# Mutating a minibinder against Arabidopsis cysteine proteinase inhibitor 2

Target sequence: NPFRKSVVLGGKSGVPNIRTNREIQQLGRYCVEQFNQQAQNEQGNIGSIAKTDTAISNPLQFSRVVSAQKQVVAGLKYYLRIEVTQPNGSTRMFDSVVVIQPWLHSKQLLGFTPVVSPVY

Starting binder, 64 residues: NEEEEEERREMIQLKTAAFKIYIKDPRLSRPKKRRAVRNMAEYLRSRRGDREARDVLEEFEALQ

The two are predicted to dock like this:
Amino acid sequence: NPFRKSVVLGGKSGVPNIRTNREIQQLGRYCVEQFNQQAQNEQGNIGSIAKTDTAISNPLQFSRVVSAQKQVVAGLKYYLRIEVTQPNGSTRMFDSVVVIQPWLHSKQLLGFTPVVSPVY
Amino acid sequence: NEEEEEERREMIQLKTAAFKIYIKDPRLSRPKKRRAVRNMAEYLRSRRGDREARDVLEEFEALQ
């Protein structure tokens, strides 16, 4: 069987009913709050979080999680697309990666980057 | 709210599966493993209104 088409544990899968999923919406809000907090730091010691990409105006206001994928690892790893509003009122999209481990009371933001549209 | 209950049940199942991957790491010390099991049991007890959480708790207690 050179190609496995069956469901694979640990693979990415979509999260349904994202609009009304309170836990996911709260997780998205946490990601934005973490980004805002870390962007206030001069050094931006946030690993893979994009600190100063293309004139991002802080603080960002969380609007909603638009879509999400999840992955079972030694935690639940979420890939969120998050809509935010900047101080000037404009809307932007960010892609966020966050891992939760309830048995450690841990939420760890691994990435928070603006969605960049065109290929040139 | 049948969709919400299914969602909560699925989340308990996913968190349990993730926990089982975590606890299998041979690099975990015995004290860290015990603390993680205790914390996971506490989480499940907070969800004891859900049948899935009660079933997982019974499994953990049977292993003690």

The site on this *Arabidopsis thaliana* inhibitor includes two loops, Val73 to Gly75 and Pro102 to Leu104, and the strand residues Lys70 and Leu76. Binder residues Ala18, Phe19 and Tyr22 on helix 1, with Ala36, Asn39 and Met40 on helix 2, surround target Trp103. Binder Glu10 and Lys15 form salt bridges with target Lys70 and Glu23, respectively.

All structures and changes in binding are computed, not measured. Each mutant is built from and compared with the incumbent, the best design so far.

## Glu7→Tyr, Ala18→Leu

Problem: Are these two mutations worth making?

Solution: Probably not; predicted binding falls sharply. Tyr7 rests against target Val15 and Pro16, where glutamate only grazed the surface. Leu18 keeps target Gly75 and Trp103 but trades Leu76 for Phe3 as the binder shifts. Leucine may crowd the loops, though either mutation could be responsible.

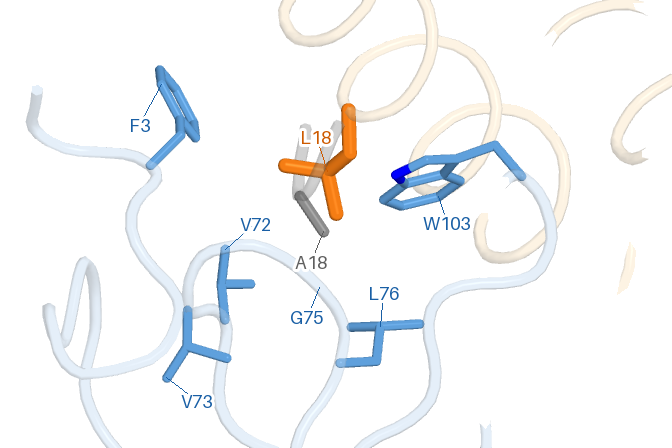
Ala18→Leu, with the old side chain gray, the new one orange, and target residues including Phe3, Gly75 and Trp103 blue. Each close-up shows one of several predicted models, with close polar atoms joined by dashes; the text goes by what most predictions agree on, which may be fewer bonds.

## Glu7→Gln, Tyr22→Ser, Ala62→Asp

Problem: With these mutations, would the binder hold on more firmly?

Solution: No, about as firmly in the prediction, so the starting design stays. Gln7 hydrogen-bonds to target Asn17. Ser22 gives up tyrosine's contact with target Leu104 but hydrogen-bonds to Gln101 and Trp103. Binder position 62, on helix 3, has no lasting contact. New polar bonds may offset lost packing.

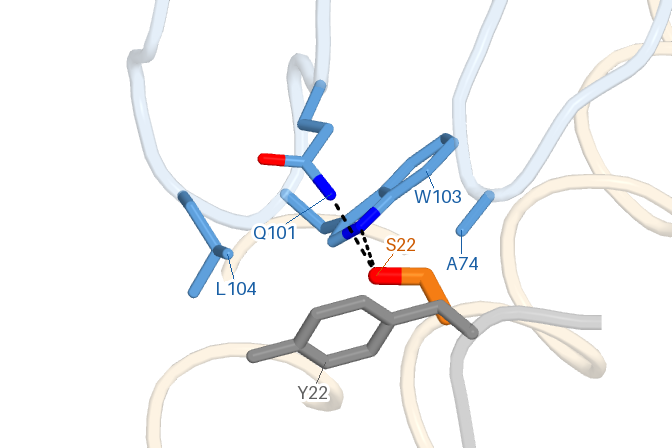
Tyr22→Ser beside target Ala74, Gln101, Trp103 and Leu104.

## Glu10→Trp

Problem: Does this mutation make a stronger or weaker binder?

Solution: Stronger, as predicted, and this mutant becomes the incumbent. The salt bridge to target Lys70 gives way to packing against Val15, Pro16 and Lys70. The broad indole ring plausibly buries enough nonpolar surface in this pose to repay the lost charge pair.

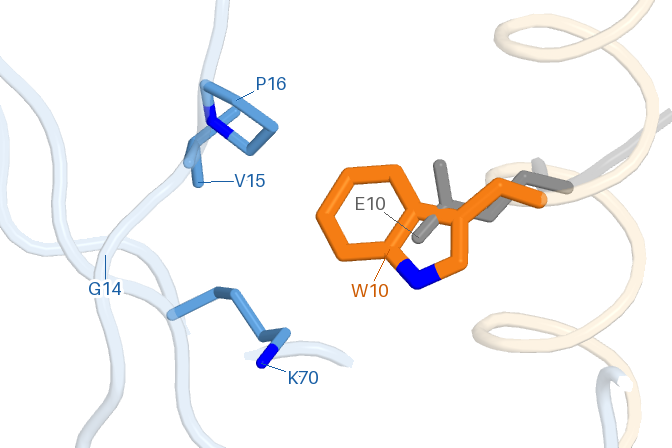
Glu10→Trp with target Val15, Pro16 and Lys70.

## Glu3→Leu, Gln13→Val, Ala36→Phe

Problem: Are three more hydrophobic side chains worth adding?

Solution: Probably not; a large loss of binding is predicted. Leu3 cannot keep glutamate's hydrogen bond to target Asn17, and Val13 has no stable partner. Phe36 reaches target Leu104 as well as Trp103, but binder Trp10 leaves target Val15 and Pro16. The cost cannot be assigned to one mutation.

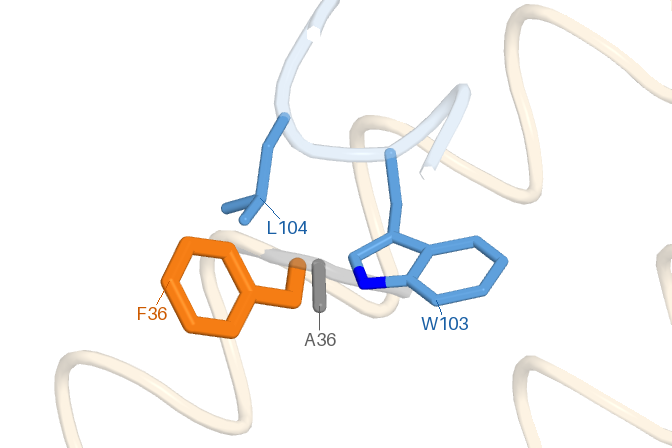
Ala36→Phe with target Trp103 and Leu104.

## Tyr22→Ser

Problem: Would this mutation alone tighten the incumbent's hold?

Solution: No, the predicted hold is far weaker. Tyrosine lay against target Ala74, Trp103 and Leu104, and with serine the binder cannot be placed reliably. The ring's packing appears important in this incumbent.

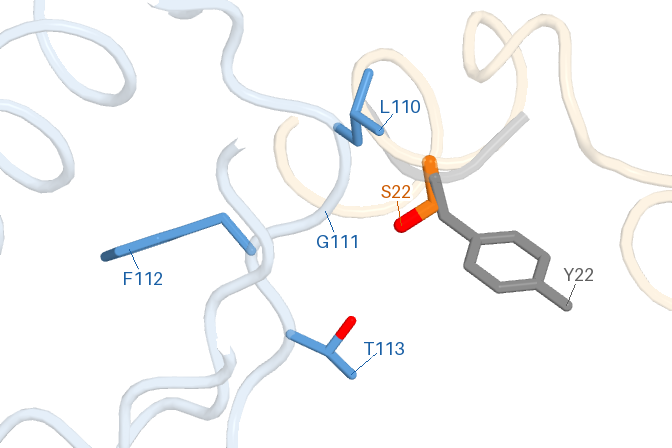
Tyr22→Ser, with the old binder overlaid on the new pose and target Leu110 to Thr113 drawn.

## Tyr22→Leu

Problem: Is the binder stronger or weaker with leucine here?

Solution: Much weaker, by prediction, with no dependable pose. Hydrophobicity alone seems insufficient: branched leucine may not reproduce the flat ring's fit across the two target loops.

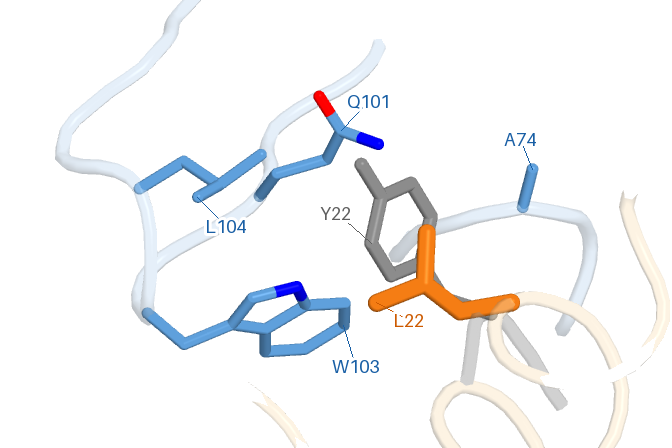
Tyr22→Leu with target Ala74, Gln101, Trp103 and Leu104.

## Ala17→Met, Phe19→Tyr, Ala36→Leu

Problem: Is this combination worth adopting?

Solution: Probably not; computed binding drops steeply. Phe19 and Ala36 both touched target Trp103, while Ala17 skimmed target Val7, Leu9 and Val72. Larger side chains may overfill the space around the tryptophan, but the pose is too uncertain to tell.

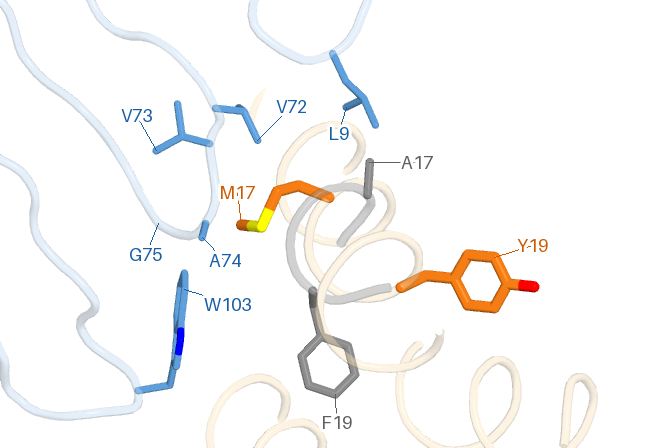
Ala17→Met and Phe19→Tyr, with the old binder overlaid on the new pose near target Leu9, Val72 and Trp103.

## Ala17→Trp, Ala18→Gln, Asn39→Leu

Problem: Would this mutant grip the target more firmly?

Solution: No, its expected grip is far looser, and no reliable pose emerges. Ala18 sat against target Gly75 and Trp103, and binder Asn39 hydrogen-bonded to that tryptophan's backbone. Leucine's side chain cannot make this bond, one possible cause alongside the added bulk.

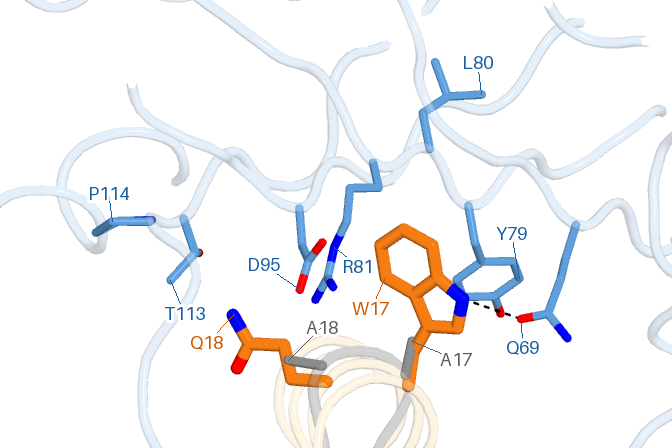
Ala17→Trp and Ala18→Gln, with the old binder overlaid on the new pose near target Tyr79, Arg81 and Asp95.

## Glu3→Gln, Ala17→Gln, Tyr43→Val

Problem: Would you call this mutant stronger or weaker?

Solution: Far weaker, as modelled. Glu3 hydrogen-bonded to target Asn17, and Tyr43 leaned on target Pro102. Valine may be too short to reach the proline, but without a trustworthy pose the contacts cannot settle the cause.

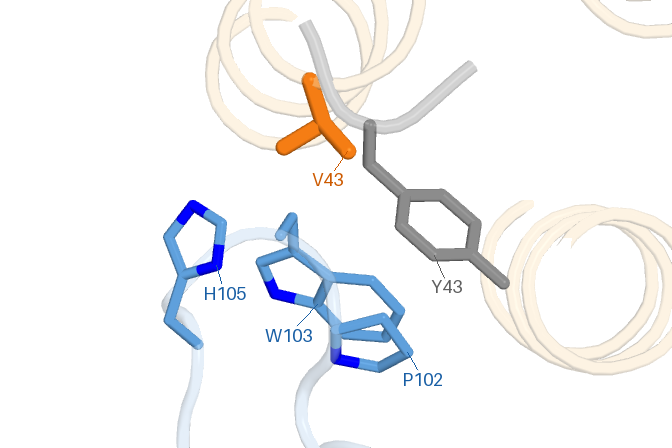
Tyr43→Val with target Pro102, Trp103 and His105.

## Gln13→Met

Problem: Is methionine worth having here?

Solution: Not for binding; little change is expected, and the incumbent stays. Glutamine brushed target Val7, whereas methionine packs against Ser6 and Val7. These peripheral contacts apparently add little.

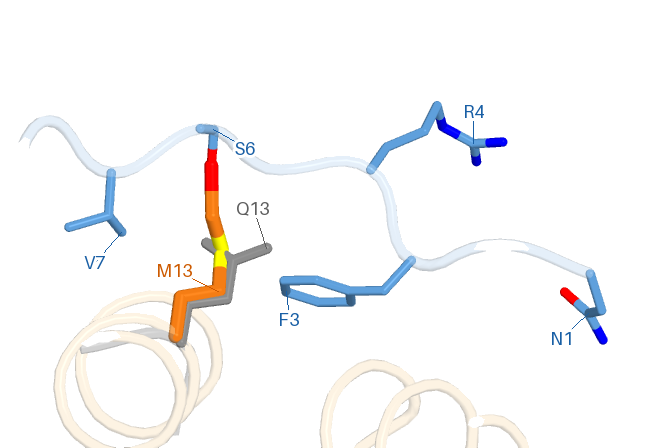
Gln13→Met with target Arg4, Ser6 and Val7.

## Ala18→Ile, Phe19→Met, Ile21→Trp

Problem: Would these mutations give a firmer hold?

Solution: No, a much weaker one is predicted. The binder shifts: Ile18 loses target Gly75, Met19 meets target Phe3 instead of Trp103, and Trp21 exchanges target Val72 and Val73 for Val7. Together they seem to spoil helix 1's fit against the loops.

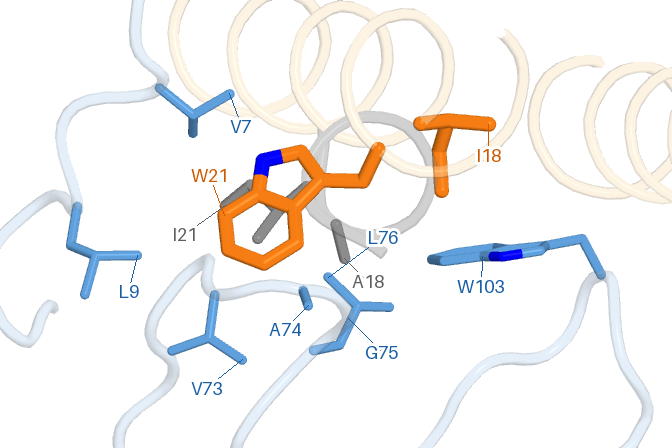
Ile21→Trp and Ala18→Ile with target Val7, Ala74, Gly75 and Trp103.

## Glu7→Gln, Tyr22→Ser, Pro31→Ala

Problem: Is the result a stronger or weaker binder?

Solution: Neither; predicted binding is comparable, and the incumbent remains. Position 7 switches its hydrogen bond from target Asn21 to the Pro16 backbone. Ser22 again bonds to target Gln101 and Trp103, while binder position 31 stays off the interface. Since serine alone fares badly, its companions appear to compensate, Gln7 being the likelier contributor.

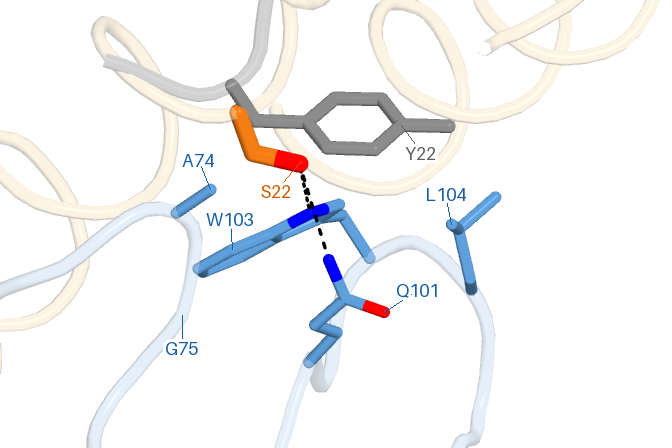
Tyr22→Ser with target Ala74, Gly75, Gln101 and Trp103.

## Lys15→Leu, Tyr22→Ser, Ala62→Asp

Problem: Is this set worth making?

Solution: Probably, yes. A gain in binding is predicted, and all three mutations carry forward. Leu15 gives up lysine's salt bridge to target Glu23 and packs against Leu76. Ser22 hydrogen-bonds to target Gln101 and Trp103, while Asp62 makes no lasting contact. The pose shifts, so binder Asn39 gains a hydrogen bond to target His105 and binder Trp10 loses its packing. Leucine may favor a seating that suits serine, although it is never tested alone.

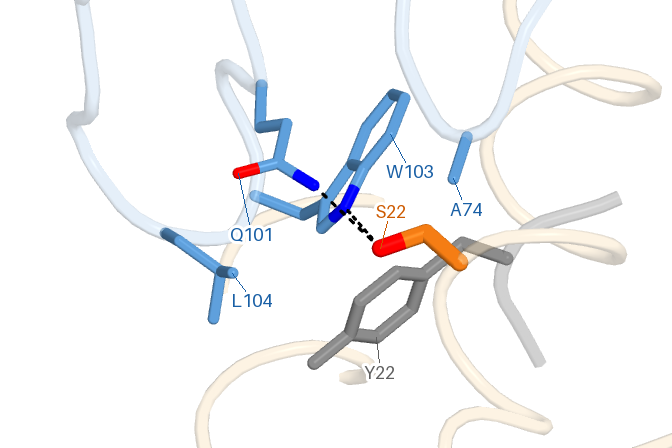
Tyr22→Ser among target Ala74, Gln101, Trp103 and Leu104.

## Trp10→Glu, Tyr43→Glu

Problem: With two more glutamates, would the binder hold more firmly?

Solution: Yes, more firmly by prediction, making this the new incumbent. Trp10 had no steady partner after the shift, so replacing it plausibly costs little; Glu10 just grazes target Lys70. Glu43 keeps the contact with target Pro102 but approaches the like-charged Glu23. Elsewhere, binder Glu7 bonds to target Asn17 and binder Leu15 reaches target Pro102. The mutated residues' own contacts do not explain the gain.

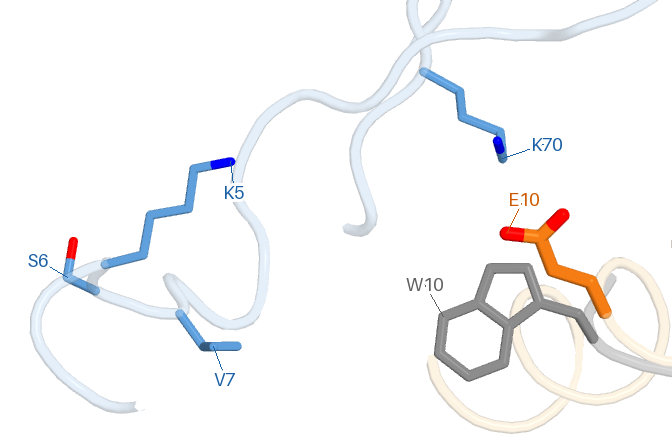
Trp10→Glu with target Lys5, Ser6, Val7 and Lys70.

## Leu14→Trp, Ala18→Tyr, Phe19→Asn

Problem: Do these mutations strengthen or weaken binding?

Solution: They are predicted to weaken it greatly, leaving no credible pose. Leu14 lay against target Lys70 and Val72, while Ala18 and Phe19 met target Trp103. Crowding by the new rings and loss of phenylalanine's packing are both plausible causes.

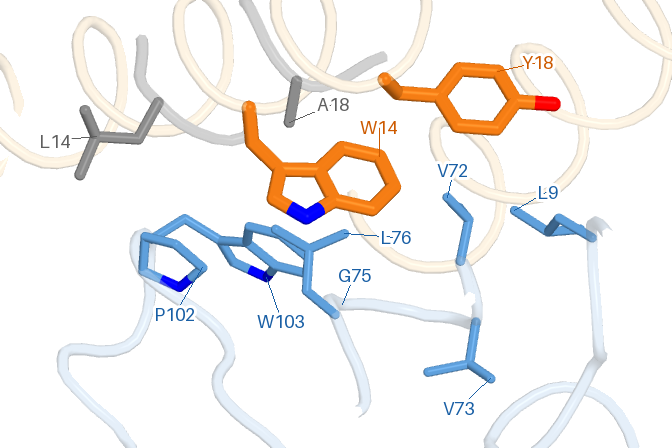
Leu14→Trp and Ala18→Tyr, with the old binder overlaid on the new pose near target Val72, Gly75 and Trp103.

## Lys15→Leu, Tyr22→Ser, Tyr43→Glu, Ala62→Asp

The best design overall carries these four mutations, with position 10 back at glutamate. Its predicted binding is far better than the start's, and its interface is modelled with confidence.

Final sequence: NEEEEEERREMIQLLTAAFKISIKDPRLSRPKKRRAVRNMAEELRSRRGDREARDVLEEFEDLQ

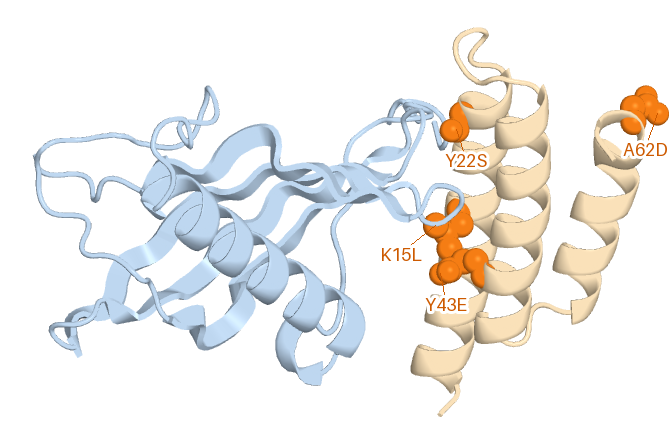
The final complex, with the target pale blue, the binder pale orange and side chains that differ from the start as orange spheres.

The predictions favor a binder that encloses target Trp103, using small Ala18 and Ala36, hydrophobic Phe19 and Met40, and Asn39 for hydrogen bonds to the target's Trp103 backbone and His105. Aliphatic side chains cover the neighboring surface: Leu14 on target Lys70 and Val72, Leu15 on target Leu76 and Pro102, and Ile21 on target Val73 and Ala74. Polar contacts complete the interface, with binder Glu7 bonding to target Asn17 and binder Arg47 pairing with target Glu23.

Two binder positions depend on context. Position 22 suits tyrosine's packing or, with suitable accompanying mutations, serine's hydrogen bonds. Tryptophan at position 10 appears useful only while the pose gives it a surface to cover.

The predictions argue against replacing Tyr22 with serine or leucine alone, enlarging binder positions 17, 18 or 36, and replacing Phe19, though the last two cautions rest entirely on mutants with several mutations.